The binder covers a patch of helix and adjoining loop where charged side chains lie beside hydrophobic ones. The target is a helix-turn-helix protein from Alphaproteobacteria, possibly one domain of it, and the binder is a nanobody. Nothing here is measured: structures and binding outcomes alike are computed.

Target: MTPEQCRAGRALVDWSRERLADASKVSHRTIVDFERGARAPRAGTLEALRHALEDLGVVFLASGEVKDGGPGVRLKKEG

Starting binder: QVQLVESGGGLVQPGRSLRLSCAASGYILELNSNAWYRQAPGKQRELVASISRLGLTWYADSVKGRFTISRDNGKNTVYLQMNSLKPEDTAVYYCNVDVHNYWGQGTQVTVSS

Here is the predicted structure of the unmutated complex.
């Protein structure tokens, strides 16, 4: 999960960083620093953030990955 | 100008049900994510349940399968149906609107035999 995917996932479900912090039990400061690209969090922290958003129904996609899902946005593949 | 008023709390025995209501004035609840938080004495406030604008729901592990959040947009009201209540559910319950950080004053739920 990238900082951009985290911001997009939060937007899809109308969650502030504060709400994500409360749901994931990751500190608000850690989320701010991650989403700004200031520092990569530890793998366990990243998984907690991803899990909270996936629990709400966010589907994360790798480049080119096809999964069934609801409304969303993705980058075009660079050729 | 914005008010959130919680109601429906009370004293109940374990295993019983309560339905909390949060009526909003001065704000249209369906414009943002809504949530229920709770705070027990001497503990930090915790997120219990959330509902998005599109109706996606999230629940804390401690309440999954027992609590249901819902919203009636026609009444501008969000609900928390609490079934199979346990003593550990004893807390003041607050409704919240995300982003704008609007909070109600809370309603007490006490579960005791």
């Amino acid at each position: 999960m990238t900082p951009e995917q985290c911001r997009a996932g939060r937007a899809l479900v109308d969650w502030s960083r504060e709400r994500l912090a409360d749901a994931s039990k990751v500190s608000h400061r850690t989320i701010v620093d991650f989403e700004r690209g200031a520092r990569a969090p530890r793998a366990g922290t990243l998984e907690a953030l991803r899990h909270a958003l996936e629990d709400l129904g966010v589907v994360f996609l790798a480049s080119g990955e096809v999964k069934d899902g609801g409304p969303g946005v993705r980058l075009k593949k660079e050729g | 100008q914005v008010q959130l008023v919680e109601s429906g709390g009370g004293l109940v025995q374990p295993g019983r049900s309560l339905r909390l209501s949060c009526a909003a004035s001065g704000y249209i609840l369906e414009l943002n994510s809504n949530a229920w938080y709770r705070q027990a004495p001497g503990k930090q406030r915790e997120l219990v349940a959330s509902i998005s604008r599109l109706g996606l729901t999230w629940y804390a592990d401690s309440v999954k399968g027992r609590f249901t959040i819902s919203r009636d947009n026609g009444k501008n009201t969000v609900y928390l149906q609490m079934n199979s209540l346990k003593p550990e559910d004893t807390a003041v319950y607050y409704c919240n609107v995300d982003v704008h950080n609007y909070w109600g004053q809370g309603t007490q739920v006490t579960v005791s035999s």

Initially, all three binding loops (CDR1 to CDR3) make contact, while framework residues Y37 and L47 lie against target R19 and D22. Target residues are always marked as such; all others are the binder's. Each variant is built on the incumbent, the best design so far, and its edits are kept only if it improves on that design.

Is it correct to say that the R53P variant outperforms the starting design in binding the target?

Prediction: Correct; it is expected to do better. In CDR2, R53 forms a salt bridge and a backbone hydrogen bond with target D14, whereas proline only rests against it. New contacts may compensate: N32 hydrogen-bonds to target D14, and D98 pairs with target R19. R53P carries forward.

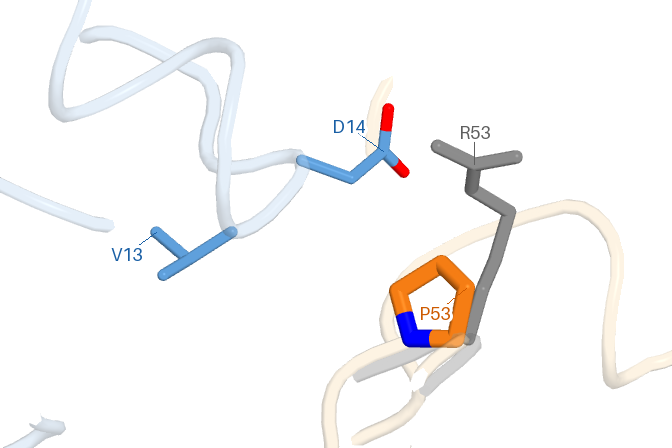
R53P beside target V13 and D14, with the old side chain gray, the new one orange and target residues blue. Throughout, dashed lines are the polar contacts of just the one model drawn; a bond that most other predictions lack is treated as absent in the text.

Weaker or stronger: the binder with N32G, N34D, T57K and V99K?

Prediction: Stronger, as modelled. In CDR3, V99 only grazes target D14, but lysine forms a salt bridge with it and reaches target S16. G32 gives up asparagine's hydrogen bond, D98 loses its salt bridge, and positions 34 and 57 stay peripheral. The new charge pair may help, though no edit is isolated. All four are kept.

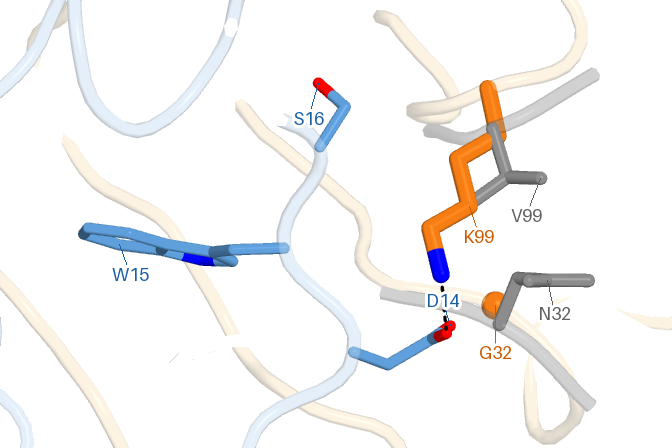
V99K and N32G near target D14, W15 and S16.

Any binding penalty from L31S, D98S and H100Y?

Prediction: None; the computed effect is a bonus. CDR3 position 98 switches its hydrogen bonding from target S16 to target D14, an acid that plausibly prefers a neutral neighbor. S33 gains a bond to that residue's backbone while losing one to target W15, and A35 meets target R19. Neither S31 nor Y100 makes lasting contact. The three edits carry forward together.

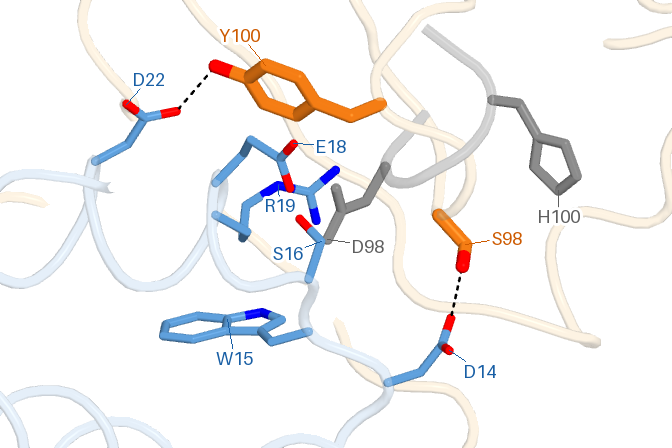
D98S and H100Y with target D14, S16 and R19.

Does the G32D, S33P, S52F and L56R variant outperform the incumbent?

Prediction: No; it is expected to fall far short, with no reliable placement on the target. In the incumbent's CDR1, S33 hydrogen-bonds to target D14 and R19, and proline has neither its hydroxyl nor its backbone NH. Added bulk at S52, beside target V13, or the new charges could also contribute.

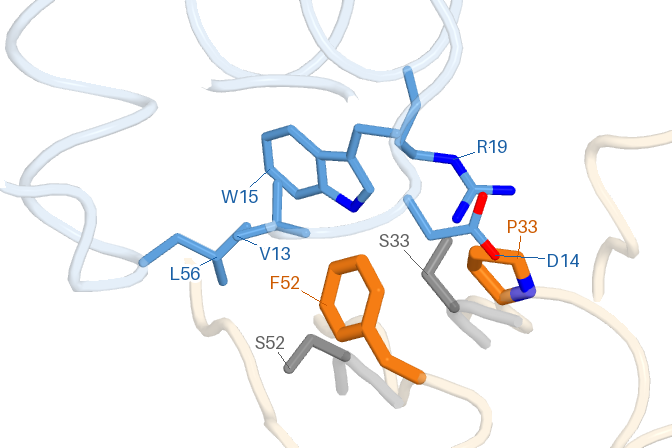
S33P and S52F with target V13, D14 and R19.

Weaker or stronger: the binder with S33V, A35D and P53Y?

Prediction: Much weaker in the model, and no dependable complex emerges. Valine removes the S33 hydroxyl, while aspartate and tyrosine replace compact residues touching target R19 and D14, respectively. Crowding is plausible, but the causes cannot be separated.

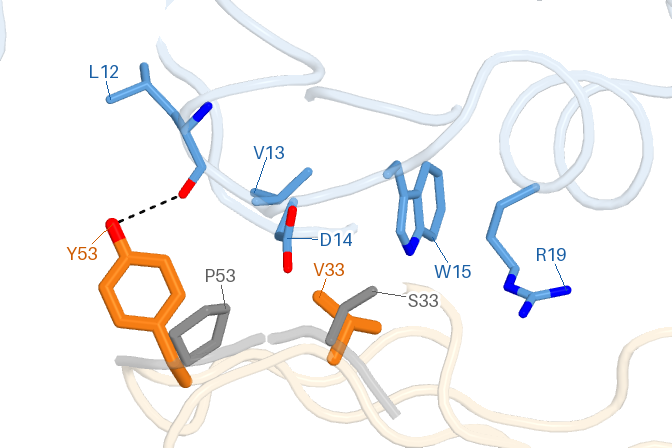
S33V and P53Y near target D14, W15 and R19.

Any binding penalty from D34N, P53R, K57T and S98D?

Prediction: Yes, a computed penalty. These reversions restore the R53 salt bridge to target D14 and the D98 bonds to target S16. However, S33 loses both hydrogen bonds to target D14, and A35 leaves target R19, suggesting that the recovered contacts are a poor trade.

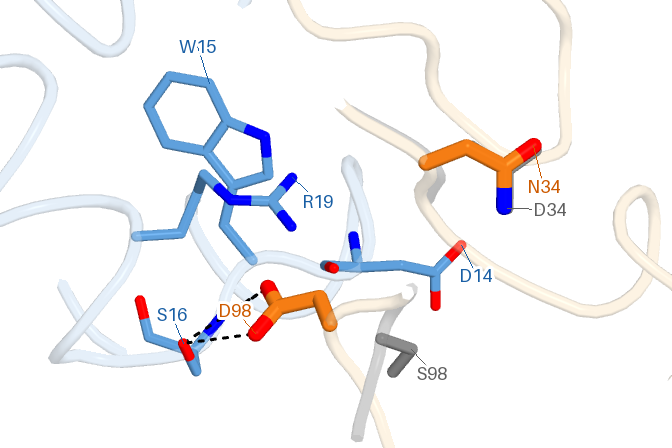
S98D and D34N with target D14, S16 and R19.

Is it correct that L54W, L56W, W58M and Y100W improve on the incumbent?

Prediction: Incorrect; predicted binding is far poorer, and the binder's position is uncertain. In the incumbent's CDR2, W58 spreads across target W15, A23, D55 and L56. Methionine lacks that broad ring, and three new tryptophans may be hard to accommodate.

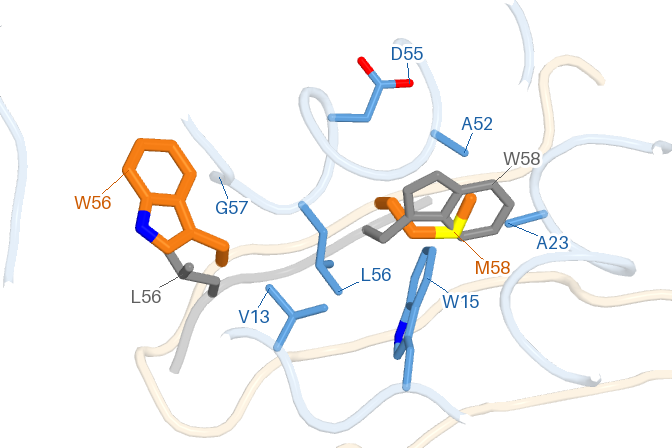
W58M and L56W with target W15, A23, D55 and L56.

Weaker or stronger: the binder with S33T?

Prediction: Far weaker, as computed, with no convincing bound arrangement. Threonine keeps a hydroxyl and adds just one methyl group. This lone edit suggests that serine's bonding to target D14 and R19 leaves little room for branching.

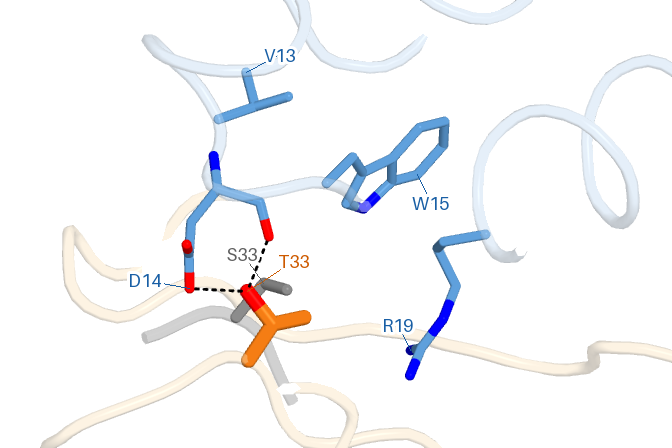
S33T beside target V13, D14, W15 and R19.

Any binding penalty from G32S, K57I and Y100R?

Prediction: Yes, a large one is expected. These positions have little or no target contact before or after, so their own contacts do not explain it. Despite gains elsewhere, S33 loses its bond to the backbone of target D14, perhaps because replacing the flexible glycine shifts CDR1.

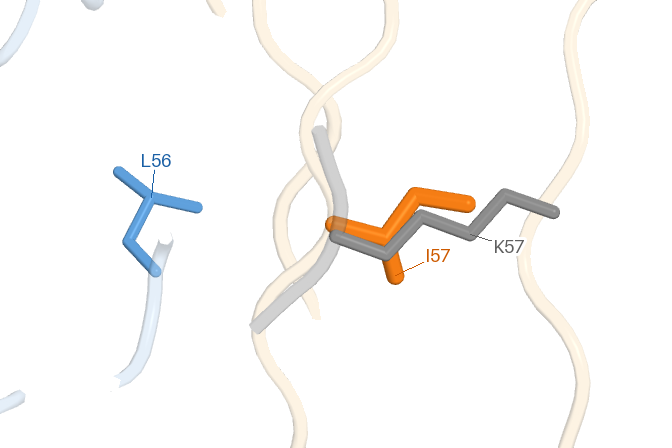
K57I beside target L56.

Does the L56E variant outperform the incumbent?

Prediction: No; it is modelled to underperform by a wide margin. The CDR2 leucine lies against target L56 and G57. Glutamate keeps only the first contact, and A35 parts from target R19. A carboxylate probably pays to shed water here, and nearby target D55 may repel it.

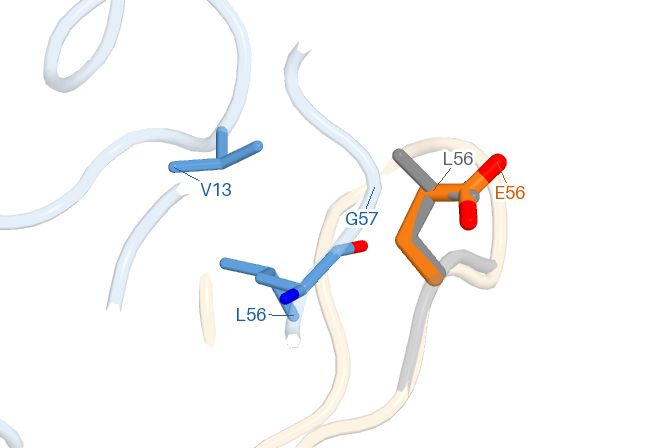
L56E with target V13, L56 and G57.

Weaker or stronger: the binder with G32E, S33D, P53R and L56F?

Prediction: Much weaker in the model. D33 and R53 form salt bridges with target R19 and D14, respectively, but position 33 stops hydrogen-bonding to target D14, and E32 brings a like charge near it. F56 misses target G57, and S50 loses its bond to target R19. The new charge pairs apparently cannot cover these costs.

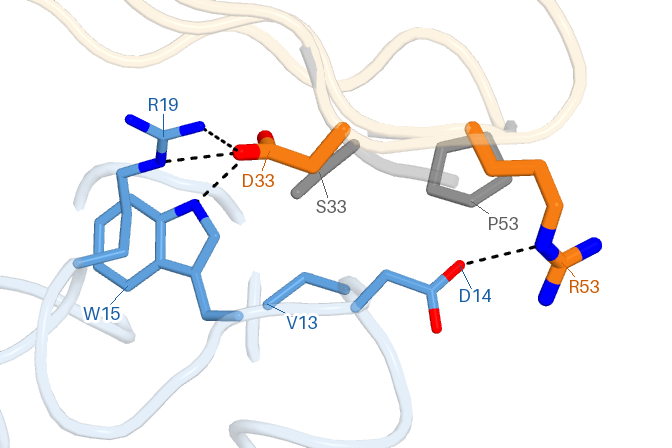
S33D and P53R near target D14, W15 and R19.

Any binding penalty from L56M, W58F and V97I?

Prediction: Yes, a penalty is expected. Methionine retains leucine's partners, and I97 gains a backbone hydrogen bond to target R19, but the smaller F58 ring no longer reaches target D55. Looser CDR2 packing is one possible cause.

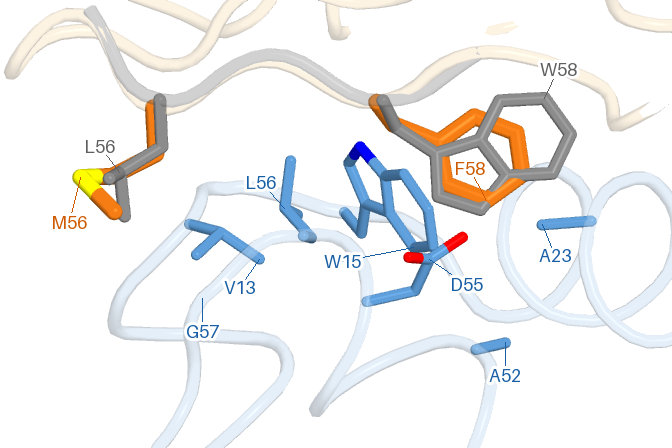
W58F and L56M with target W15, A23, D55 and L56.

Is it correct that the G32T, S33Y and V97T variant beats the incumbent?

Prediction: Incorrect; it is computed to do far worse and cannot be placed reliably. G32 and V97 only brush the target, so suspicion falls on the large ring replacing S33, though the threonines could also reshape the loops.

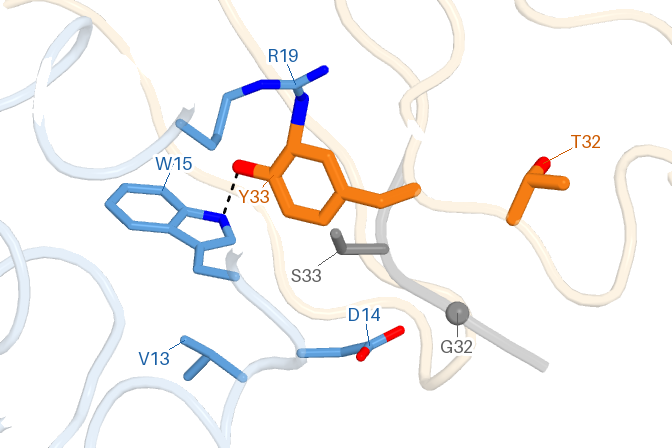
S33Y and G32T near target D14, W15 and R19.

Weaker or stronger: the binder with S33H, D34E, S50T and N96G?

Prediction: Far weaker, as modelled, without a trustworthy complex. S33, S50 and N96 each hydrogen-bond to target R19 in the incumbent, one from each loop. Changing all three probably dismantles the polar cradle around that arginine.

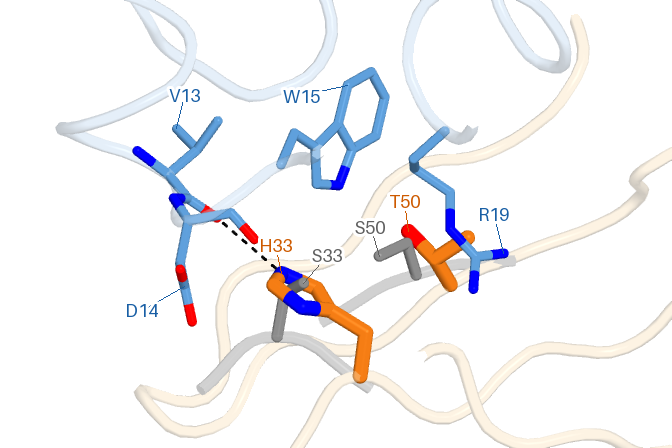
S33H and S50T with target D14, W15 and R19.

Any binding penalty from S33Y alone?

Prediction: Yes, a heavy computed penalty, with no well-defined binding position. The tyrosine therefore suffices without the threonines that accompany it earlier. Its ring likely cannot fit where serine links target D14 and R19.

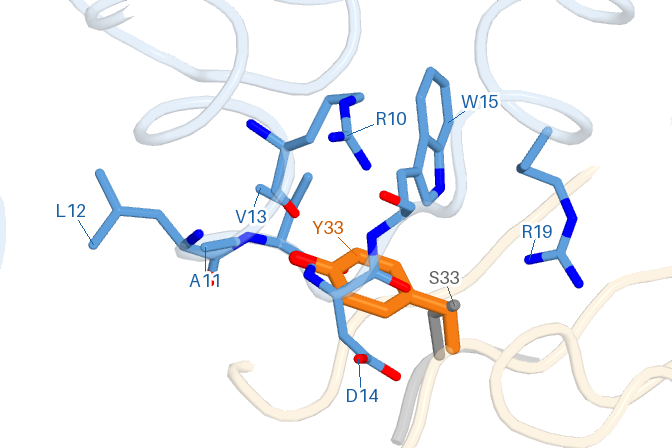
S33Y overlaid on the incumbent's pose, near target D14, W15 and R19.

Does the G32N, N96T and Y100T variant outperform the incumbent?

Prediction: No; it is expected to trail far behind. In CDR3, the shorter T96 loses asparagine's hydrogen bond to target R19. N32 and T100 offer little or no contact, while S33 exchanges its bond to the target D14 backbone for one to target W15. Either loss could matter.

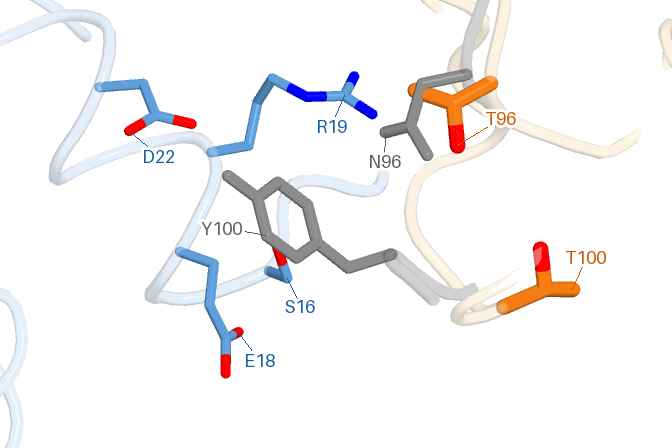
N96T and Y100T with target S16, E18, R19 and D22.

Weaker or stronger: the binder with P53S, K57T and S98D?

Prediction: Weaker, as computed. S53 adds hydrogen bonds to target D14, T57 stays peripheral, and D98 returns to target S16. As in the other variant carrying K57T and S98D, S33 loses both bonds to target D14 and A35 loses its contact, which may outweigh the gains.

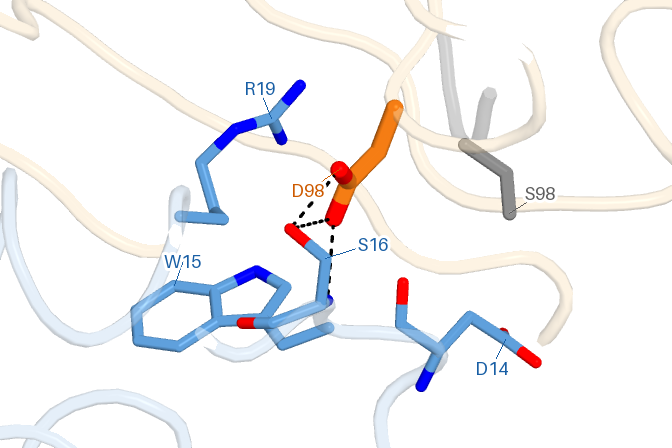
S98D beside target D14, W15, S16 and R19.

The best design overall is the third variant, carrying L31S, N32G, N34D, R53P, T57K, D98S, V99K and H100Y. It is predicted to bind far better than the start, with moderate confidence in its interface.

Final binder: QVQLVESGGGLVQPGRSLRLSCAASGYILESGSDAWYRQAPGKQRELVASISPLGLKWYADSVKGRFTISRDNGKNTVYLQMNSLKPEDTAVYYCNVSKYNYWGQGTQVTVSS

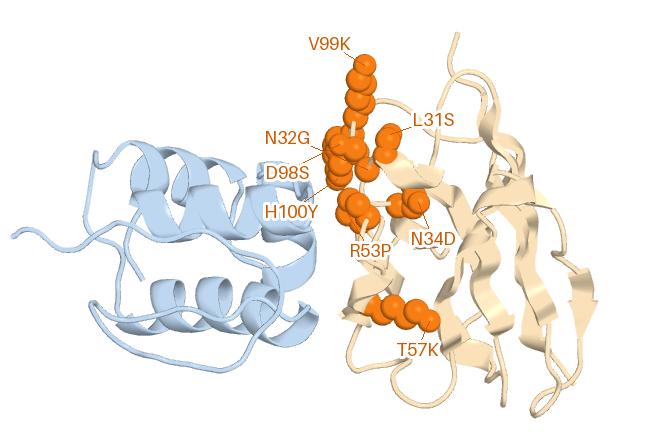
The final complex, with the target pale blue, the binder pale orange and side chains that differ from the start as orange spheres.

The predictions favor compact, neutral partners for target D14 and R19. S33 links the two, supported by P53 and S98 at target D14 and by A35, S50 and N96 at target R19. Framework Y37 and L47 cover target R19 and D22, while K64 pairs with target D55. The hydrophobic area around target W15 and L56 appears best served by leucine at binder position 56 and a broad tryptophan ring at 58. Glycine at 32 may help, though it is never tested alone, and the K99 salt bridge is not among the final contacts.

The predictions argue most directly against enlarging S33, even to threonine, and against an acid at binder position 56. Combined edits also caution against shrinking W58, replacing N96, or gaining salt bridges at the expense of the hydrogen bonds between S33 and target D14.